Side-chain changes in a nanobody designed against Omp10

Target, the outer membrane lipoprotein Omp10: MKRFRIVAPLALMSLALAACETTGPGSGNAPIIAHTPAGIEGSWVDPNGIASSFNGGIFETRTTDTNEKLAEGNYLYLSPQLVEINMRSIVRGTTSKVNCALVSPTQLNCTSSAGSRFSLTRRNAG

Starting binder, a nanobody (VHH): EVQLVESGGGVVQPGGSLRLSCAASGFSIRDYNLYWYRQAAGIERELIASINFSGRTNYVDSVKGRFTISRDNSENTMYLQMNSLRAEDTGLYYCTALVLPVDLPTDGLSVRYWGQGTLVTVSS

Predicted structure:
């Protein structure tokens, strides 16, 4: 005897809570579209004070303090982010092929056919 | 083990002379460009002289005519003859060796070694 209670689920109001509040500050969305050189042209440095330059198919490496040429050669693009250098050592007179990948606007990662691996940093990167 | 060891530093009066040596071990200097740097207190290290693998020399203006860099590949040693010394020549003197071999497997584009320095004090 006696009595069912129907409980109406009455609060179906707006479950559309702001899922858009996940766009907090501190995301990498800052538009740092300063003037950054395209490609590998320009000047690049290693940790030992050696500047490498790429200009018009000509490659050169010089000391930053005495401006003495240490290596020279030619380069060509294998792809938009990959160059091949035929590099000659001035002191040794020997040559090697060096492949450099542009992995960011300011970093080249390079390998030589002789087995060297190194990174170069764009000299004028700000 | 690779080393560059400077020697010949000391205390000298203005107008005096000193001869620094930079002895290399664990490698031959023959293919290397060689440099002297100095560091005065509170100042960044500065280049003062260089001698390349072929014997060509270069000097900064403040030491030109007073200092002479030389190398002896058979003794595996570089030298700096310092004449007419002045108080501003006081500092820690470092030698360094640099090569860019291209045809050898290296951990970088270039190979550079530094010494630990020898102290030169010019005072009256």
């Amino acid at each position: 005897m006696k009595r069912f209670r129907i409980v109406a689920p009455l609060a179906l109001m707006s479950l559309a809570l702001a899922a858009c509040e996940t766009t907090g500050p501190g995301s990498g969305n800052a538009p740092i579209i300063a003037h950054t050189p395209a490609g590998i042209e320009g000047s690049w440095v290693d940790p030992n004070g050696i500047a490498s330059s790429f200009n018009g198919g000509i490659f050169e490496t010089r000391t930053t303090d005495t401006n003495e040429k240490l290596a020279e050669g030619n380069y060509l693009y294998l792809s938009p982010q990959l160059v091949e250098i035929n590099m000659r050592s001035i002191v040794r007179g020997t040559t090697s092929k060096v492949n450099c990948a542009l992995v960011s606007p300011t970093q080249l990662n390079c390998t030589s056919s002789a087995g060297s691996r190194f990174s170069l940093t764009r000299r004028n990167a700000g | 083990e690779v080393q560059l060891v400077e020697s010949g530093g000391g205390v000298v009066q203005p107008g005096g002379s000193l001869r620094l040596s930079c002895a290399a071990s664990g490698f031959s200097i023959r293919d290397y460009n060689l440099y002297w740097y100095r560091q005065a207190a509170g100042i960044e290290r500065e280049l003062i002289a260089s001698i390349n693998f072929s014997g060509r020399t270069n000097y900064v203006d403040s030491v030109k005519g007073r200092f002479t860099i030389s190398r002896d590949n058979s003794e595996n040693t570089m030298y700096l003859q310092m004449n007419s010394l002045r108080a501003e020549d006081t500092g820690l003197y470092y030698c360094t060796a640099l090569v860019l071999p291209v045809d050898l497997p290296t951990d970088g584009l270039s190979v550079r070694y530094w010494g630990q320095g020898t102290l030169v004090t010019v005072s009256s």

The site lay across the target's strands and adjoining loops. It offered hydrophobic side chains, including Ile50, Leu70, Met87, Val91 and Phe118, alongside the acidic Asp46, Asp65 and Glu68, the basic Arg92, and polar residues such as Asn48 and Ser116. The binder met it mainly through CDR3, with further contacts from CDR1, CDR2 and the framework.

All structures, and all gains, losses and ties in binding, were computed rather than measured. Each mutant was made from and compared with the template, the best design up to that point. Numbering is sequential along each chain and follows no antibody scheme.

1. If Val111Pro were made in CDR3, binding to the target would probably be severely compromised. Valine had only grazed the target's Asn48, yet the mutant could not be placed reliably on the target. So small a contact hardly explained the loss. Proline removes a backbone NH and restricts the chain, so it may have distorted the loop. The starting design remained the template.

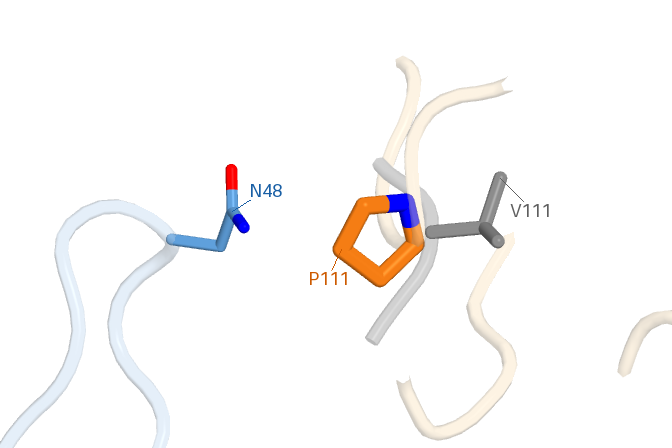
Val111Pro beside target Asn48, with the old side chain in gray, the new one in orange and the target in blue. Only one of the repeated predictions is pictured each time, with dashes for its possible hydrogen bonds; a bond that most other predictions lack is treated as absent in the text.

2. With Arg112Val, also in CDR3, predicted binding weakened sharply. Arginine had lain against the target's Asn48 and hydrogen-bonded to its backbone. The mutant's position was uncertain, but a short, nonpolar valine presumably lacked both the reach and the donor groups for that bond.

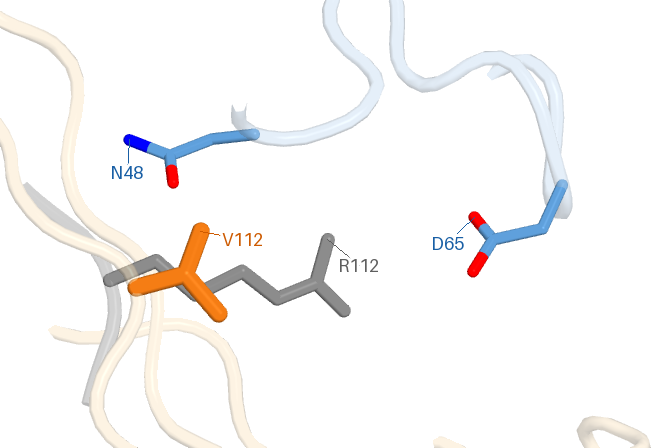
Arg112Val overlaid on the template's pose, with target Asn48 and Asp65.

3. For binding to the target, Asp103Arg was predicted to be very harmful. This CDR3 aspartate had formed a salt bridge with the target's Arg92, and had both touched and hydrogen-bonded to its Thr94. No dependable complex emerged for the mutant. Reversing the charge probably turned attraction to Arg92 into repulsion, while adding bulk.

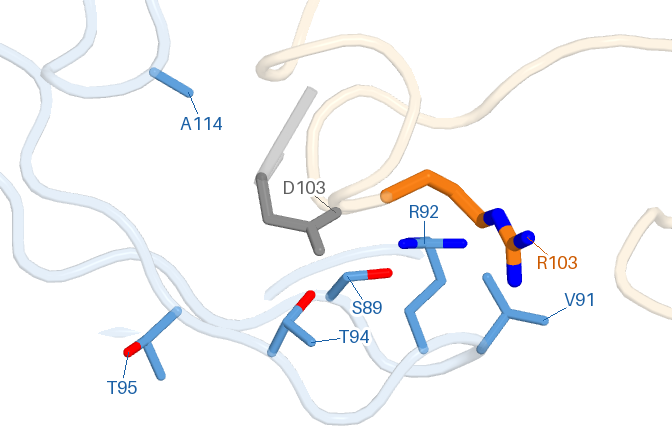
Asp103Arg overlaid on the template's pose, among target residues including Arg92 and Thr94.

4. The binder was modified through Asn52Trp in CDR2, and its predicted affinity fell steeply. Asparagine had rested against the target's Glu68 and donated a hydrogen bond to it. The large indole ring may not have fitted this polar spot, although the modelled arrangement was too uncertain to show a clash.

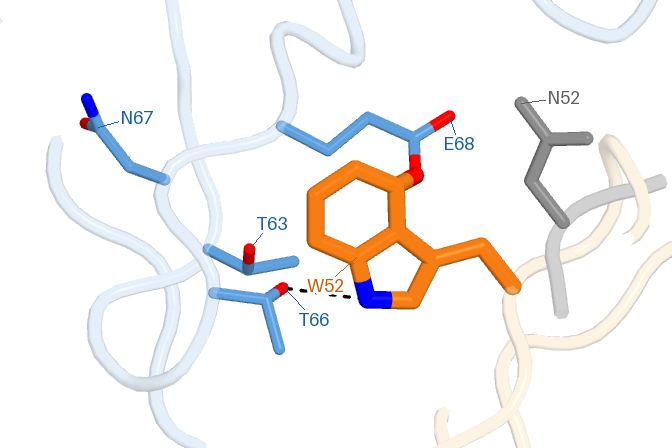
Asn52Trp with target Thr63, Thr66, Asn67 and Glu68.

5. If Pro105Tyr were made in CDR3, binding would probably be greatly impaired. Proline had sat against the target's Gly115, and the mutant found no well-defined binding mode. Tyrosine could have crowded this close approach to the target's backbone, or the loop could have missed proline's rigidity.

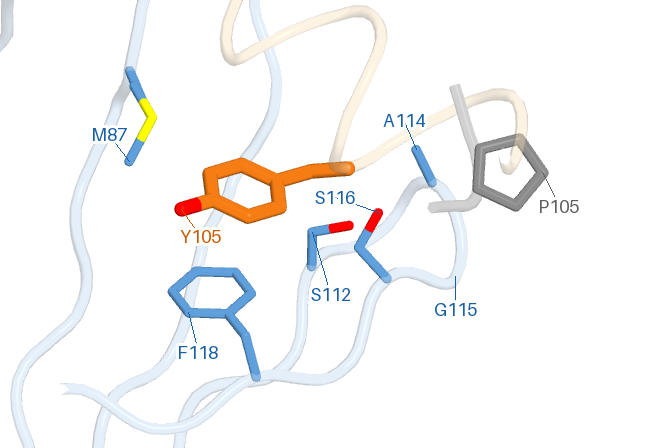
Pro105Tyr overlaid on the template's pose, near target Ala114, Gly115, Ser116 and Phe118.

6. With Asn52Arg, predicted binding weakened. Arginine stayed against the target's Glu68 and replaced the hydrogen bond with a salt bridge, so a new charge pair did not guarantee a gain. Together with the tryptophan result, this suggested that the position suited a compact polar group. A long, charged side chain is costly to immobilize and to strip of water.

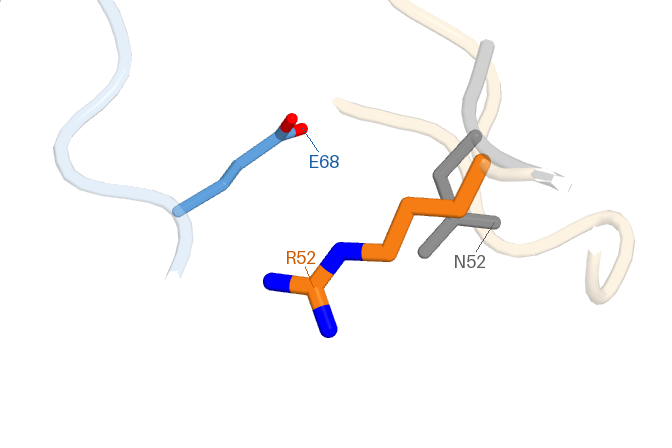
Asn52Arg beside target Glu68.

7. For binding to the target, Leu109Phe in CDR3 was predicted to be beneficial. Leucine had touched the target's Met87 and Phe118. Phenylalanine kept both and also reached Asp46, Ile50, Thr61 and Leu120, so the broader ring appeared to fill a largely hydrophobic patch more completely. Elsewhere, binder Asp31 gained contact with target Val91, while binder Leu100 lost its backbone hydrogen bond to target Ser89, and binder Val102 and Pro105 left target Thr95 and Gly115, respectively. This mutant became the template.

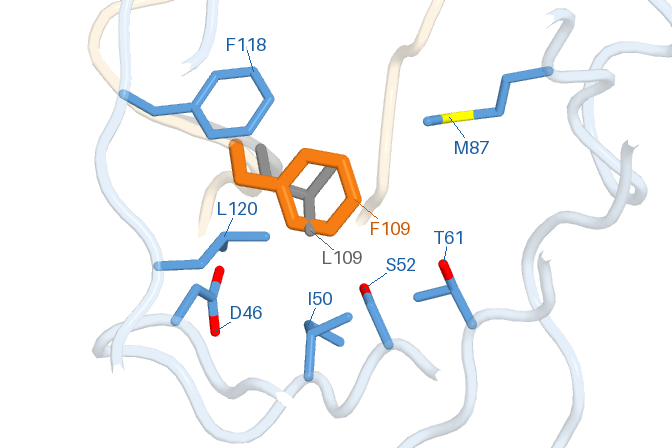
Leu109Phe among target Asp46, Ile50, Thr61, Met87, Phe118 and Leu120.

8. The new template was modified through Val99Thr in CDR3, and its predicted affinity held steady. Valine had made no lasting target contact, and the similarly shaped threonine only brushed the target's Val91 and Arg92. Binder Phe53 gained contact with target Ile90, and binder Gly108 formed a hydrogen bond with target Arg117, backbone to backbone, but binder Asp31 left target Val91. With no net benefit, the mutation was not kept.

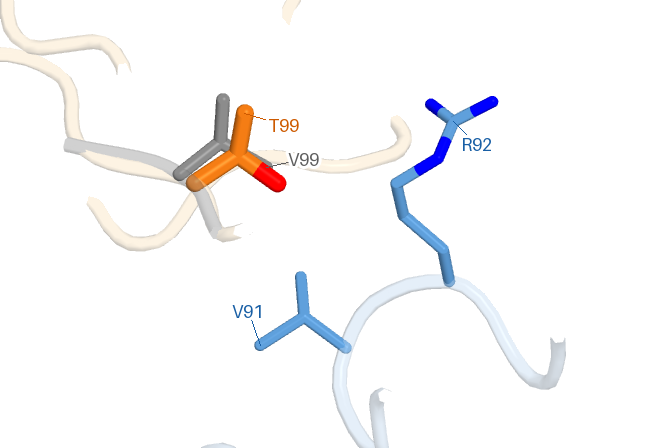
Val99Thr near target Val91 and Arg92.

9. If Leu100Ser were made in CDR3, binding would probably be badly compromised. Leucine had covered the target's Thr61 and Leu70. Serine kept only Leu70, though its backbone hydrogen-bonded to target Ser89. The binder also lost the salt bridge from its Asp31 to target Arg92 and hydrogen bonds from its Leu104 and Thr106 to target Ser116, while its Ser110 gained contact with target Ile50. Such scattered changes suggested that leucine's nonpolar bulk helped seat the whole loop.

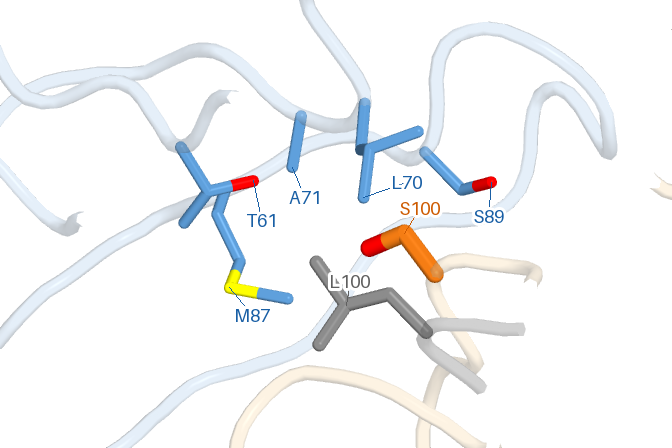
Leu100Ser with target Thr61, Leu70, Ala71, Met87 and Ser89.

10. With Asp103Glu, predicted binding weakened greatly, although the charge was preserved. Glutamate hydrogen-bonded to the target's Ser89 and Thr94 and lay against Arg92, but no longer made the salt bridge. Binder Asp31, Leu100 and Val102 also lost contact with target Val91, Thr61 and Ser89, respectively, while binder Leu47 reached target Thr66. The extra methylene probably misplaced the carboxylate. Alongside Asp103Arg, this implied that length mattered here as well as charge.

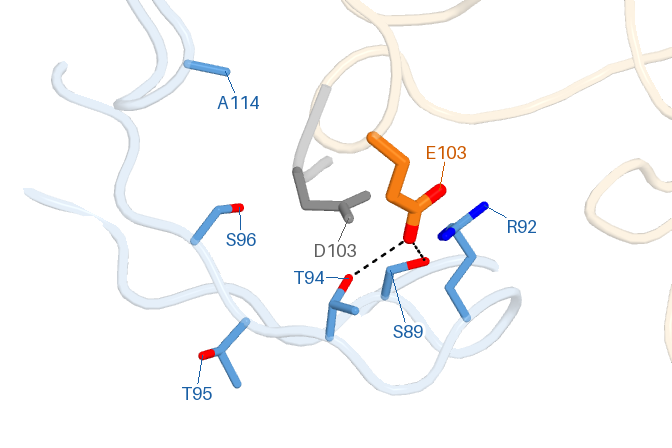
Asp103Glu among target residues including Ser89, Arg92 and Thr94.

11. For binding to the target, Val111Pro, now on the template carrying Phe109, was again predicted to be very harmful. As before, valine had scarcely met the target's Asn48, and the mutant gave no trustworthy complex. The same result in both backgrounds supported the idea that the backbone here could not accommodate proline.

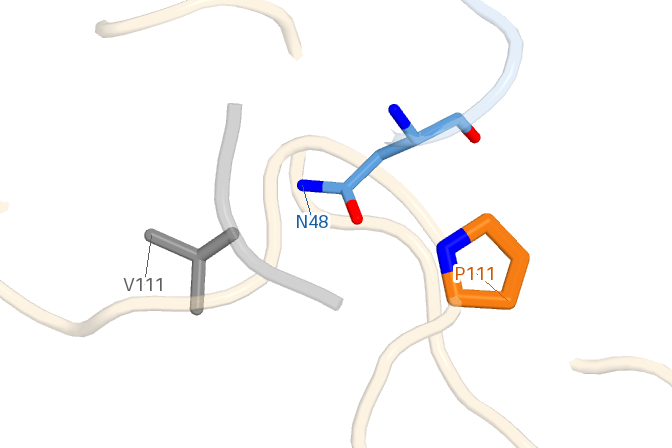
Val111Pro overlaid on the template's pose, beside target Asn48.

12. The binder was modified through Leu104Val in CDR3, and its computed affinity stayed about level. Leucine had leaned on the target's Arg92 and used its backbone to hydrogen-bond to target Ser116. Valine only skimmed these residues and the nearby Ala114. The original contacts thus seemed dispensable, but the template kept its leucine.

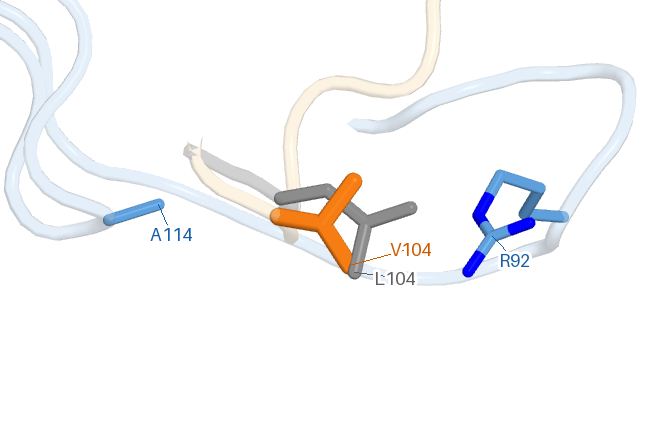
Leu104Val near target Arg92 and Ala114.

13. If Asn58Lys were made in CDR2, binding would probably be essentially untouched. Asparagine had made glancing contact with the target's Thr66, whereas lysine hydrogen-bonded to that residue's backbone. The new bond may simply have replaced one with water, and the mutation was not carried forward.

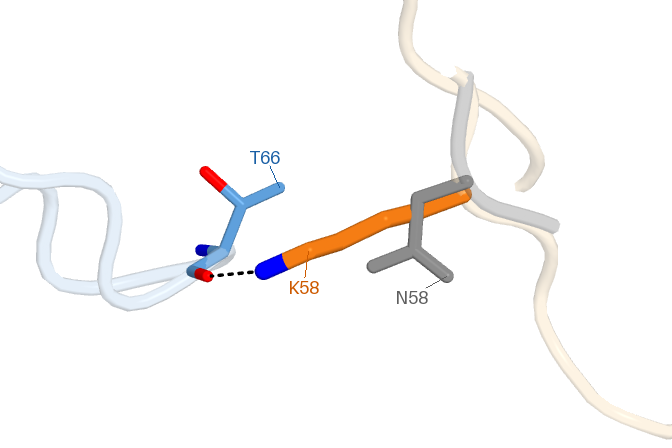
Asn58Lys beside target Thr66.

14. With Thr106Gly in CDR3, modelled binding weakened. Threonine had hydrogen-bonded to the target's Ser116 through both backbone and side chain. Glycine kept the backbone bond and added one to the backbone of target Arg117. Other contacts shifted too: binder Gly108 replaced Leu104 as a partner of target Ser116, and binder Val99 and Asp103 settled against target Arg92, while contacts with target Val91 and Ser89 were lost. The missing hydroxyl and a more flexible loop plausibly outweighed the gains.

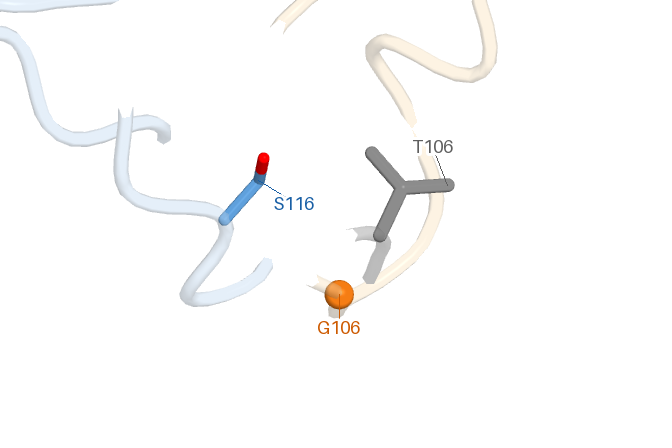
Thr106Gly beside target Ser116.

15. For binding to the target, Ser50Asn in CDR2 was predicted to be inconsequential. The larger asparagine turned a faint touch on the target's Thr66 into fuller contact. As with Asn58Lys, engaging this loop residue more closely seemed to earn little, and serine was retained.

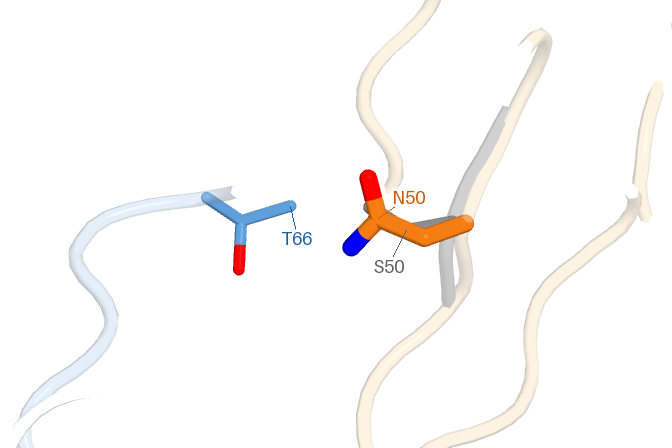
Ser50Asn beside target Thr66.

16. The binder was modified through Ser110Asp in CDR3, and its predicted affinity dropped sharply. Serine had hydrogen-bonded to the target's Asp46 and Asn48, engaging the latter through its backbone as well. The mutant had no convincing placement. Aspartate cannot donate a hydrogen bond as a hydroxyl does, and it was probably repelled by target Asp46.

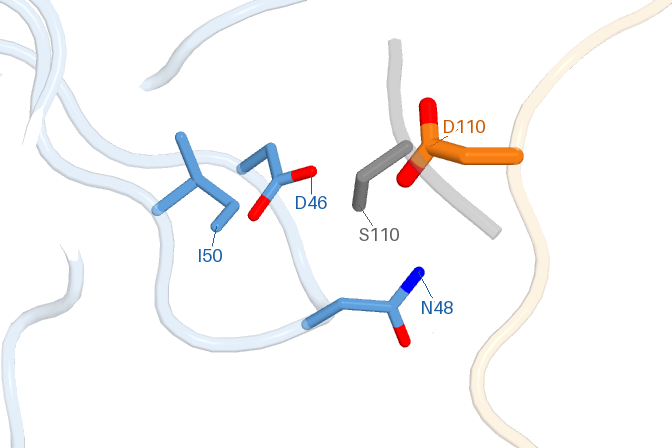
Ser110Asp overlaid on the template's pose, with target Asp46, Asn48 and Ile50.

17. If Asn52Lys were made, binding would probably be compromised. Lysine still touched the target's Glu68, but lost the hydrogen bond and formed no salt bridge. A new bond between the backbones of binder Gly108 and target Arg117 did not make up the difference. Tryptophan, arginine and lysine all pointed to a preference for the short amide at this position.

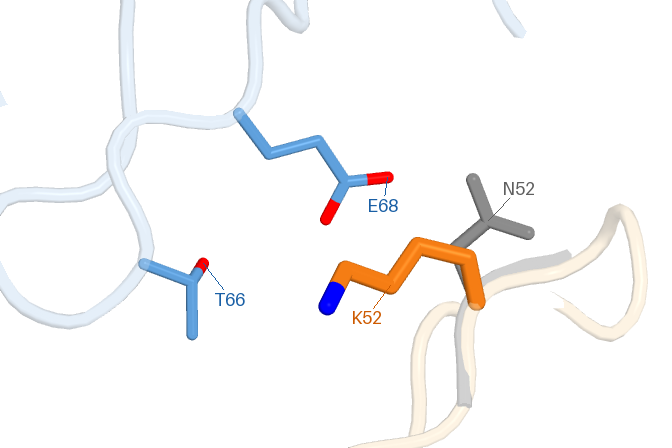
Asn52Lys with target Thr66 and Glu68.

18. With Pro101Ala in CDR3, predicted binding improved greatly. The residue's own contacts did not explain this, since proline had only brushed the target's Arg92, and alanine merely grazed that residue and Ser116. Its neighbours, however, changed partners. Binder Leu100 left target Thr61 and hydrogen-bonded through its backbone to target Arg92. Binder Val102 exchanged contact with target Ser89 for Phe118, and moved its backbone hydrogen bond from target Ser96 to Ser112. Removing the proline ring probably let the loop settle into a better fit, and the mutation was kept.

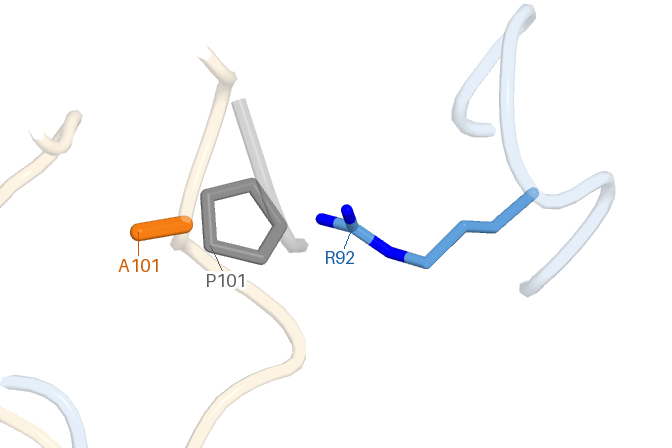
Pro101Ala beside target Arg92.

The best design overall was Pro101Ala+Leu109Phe. It was predicted to bind far better than the starting nanobody, and its interface was modelled with confidence.

Final sequence: EVQLVESGGGVVQPGGSLRLSCAASGFSIRDYNLYWYRQAAGIERELIASINFSGRTNYVDSVKGRFTISRDNSENTMYLQMNSLRAEDTGLYYCTALVLAVDLPTDGFSVRYWGQGTLVTVSS

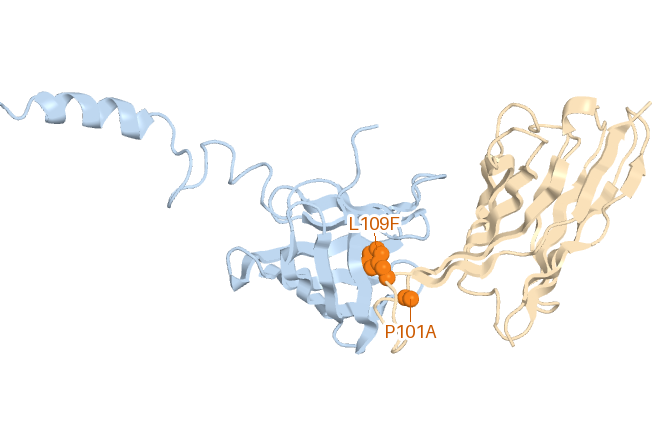
The whole final complex, with the target in pale blue, the binder in pale orange, and the side chains changed by Pro101Ala+Leu109Phe as orange spheres.

Against Omp10, the predictions favored a CDR3 that covered the hydrophobic face of the strands. In the final model, the binder's aromatic Phe109 lay on target Ile50, Phe118 and Leu120, its Leu100 on target Leu70, and its Val102 on target Met87 and Phe118. Alanine was preferred to proline at binder position 101, apparently for the loop shape it allowed.

Around this core, the predictions favored polar side chains matched in both length and charge: binder Asp103 for target Arg92 and Thr94, binder Ser110 for target Asp46 and Asn48, binder Arg112 for target Asn48 and Asp65, and binder Asn52 for target Glu68. The substitutions tried at binder positions 50, 58, 99 and 104 made little difference. The changes to avoid in the binder, by these predictions, were long or bulky residues at 52 and 103, serine at 100, tyrosine at 105, glycine at 106, a negative charge at 110, proline at 111 and valine at 112.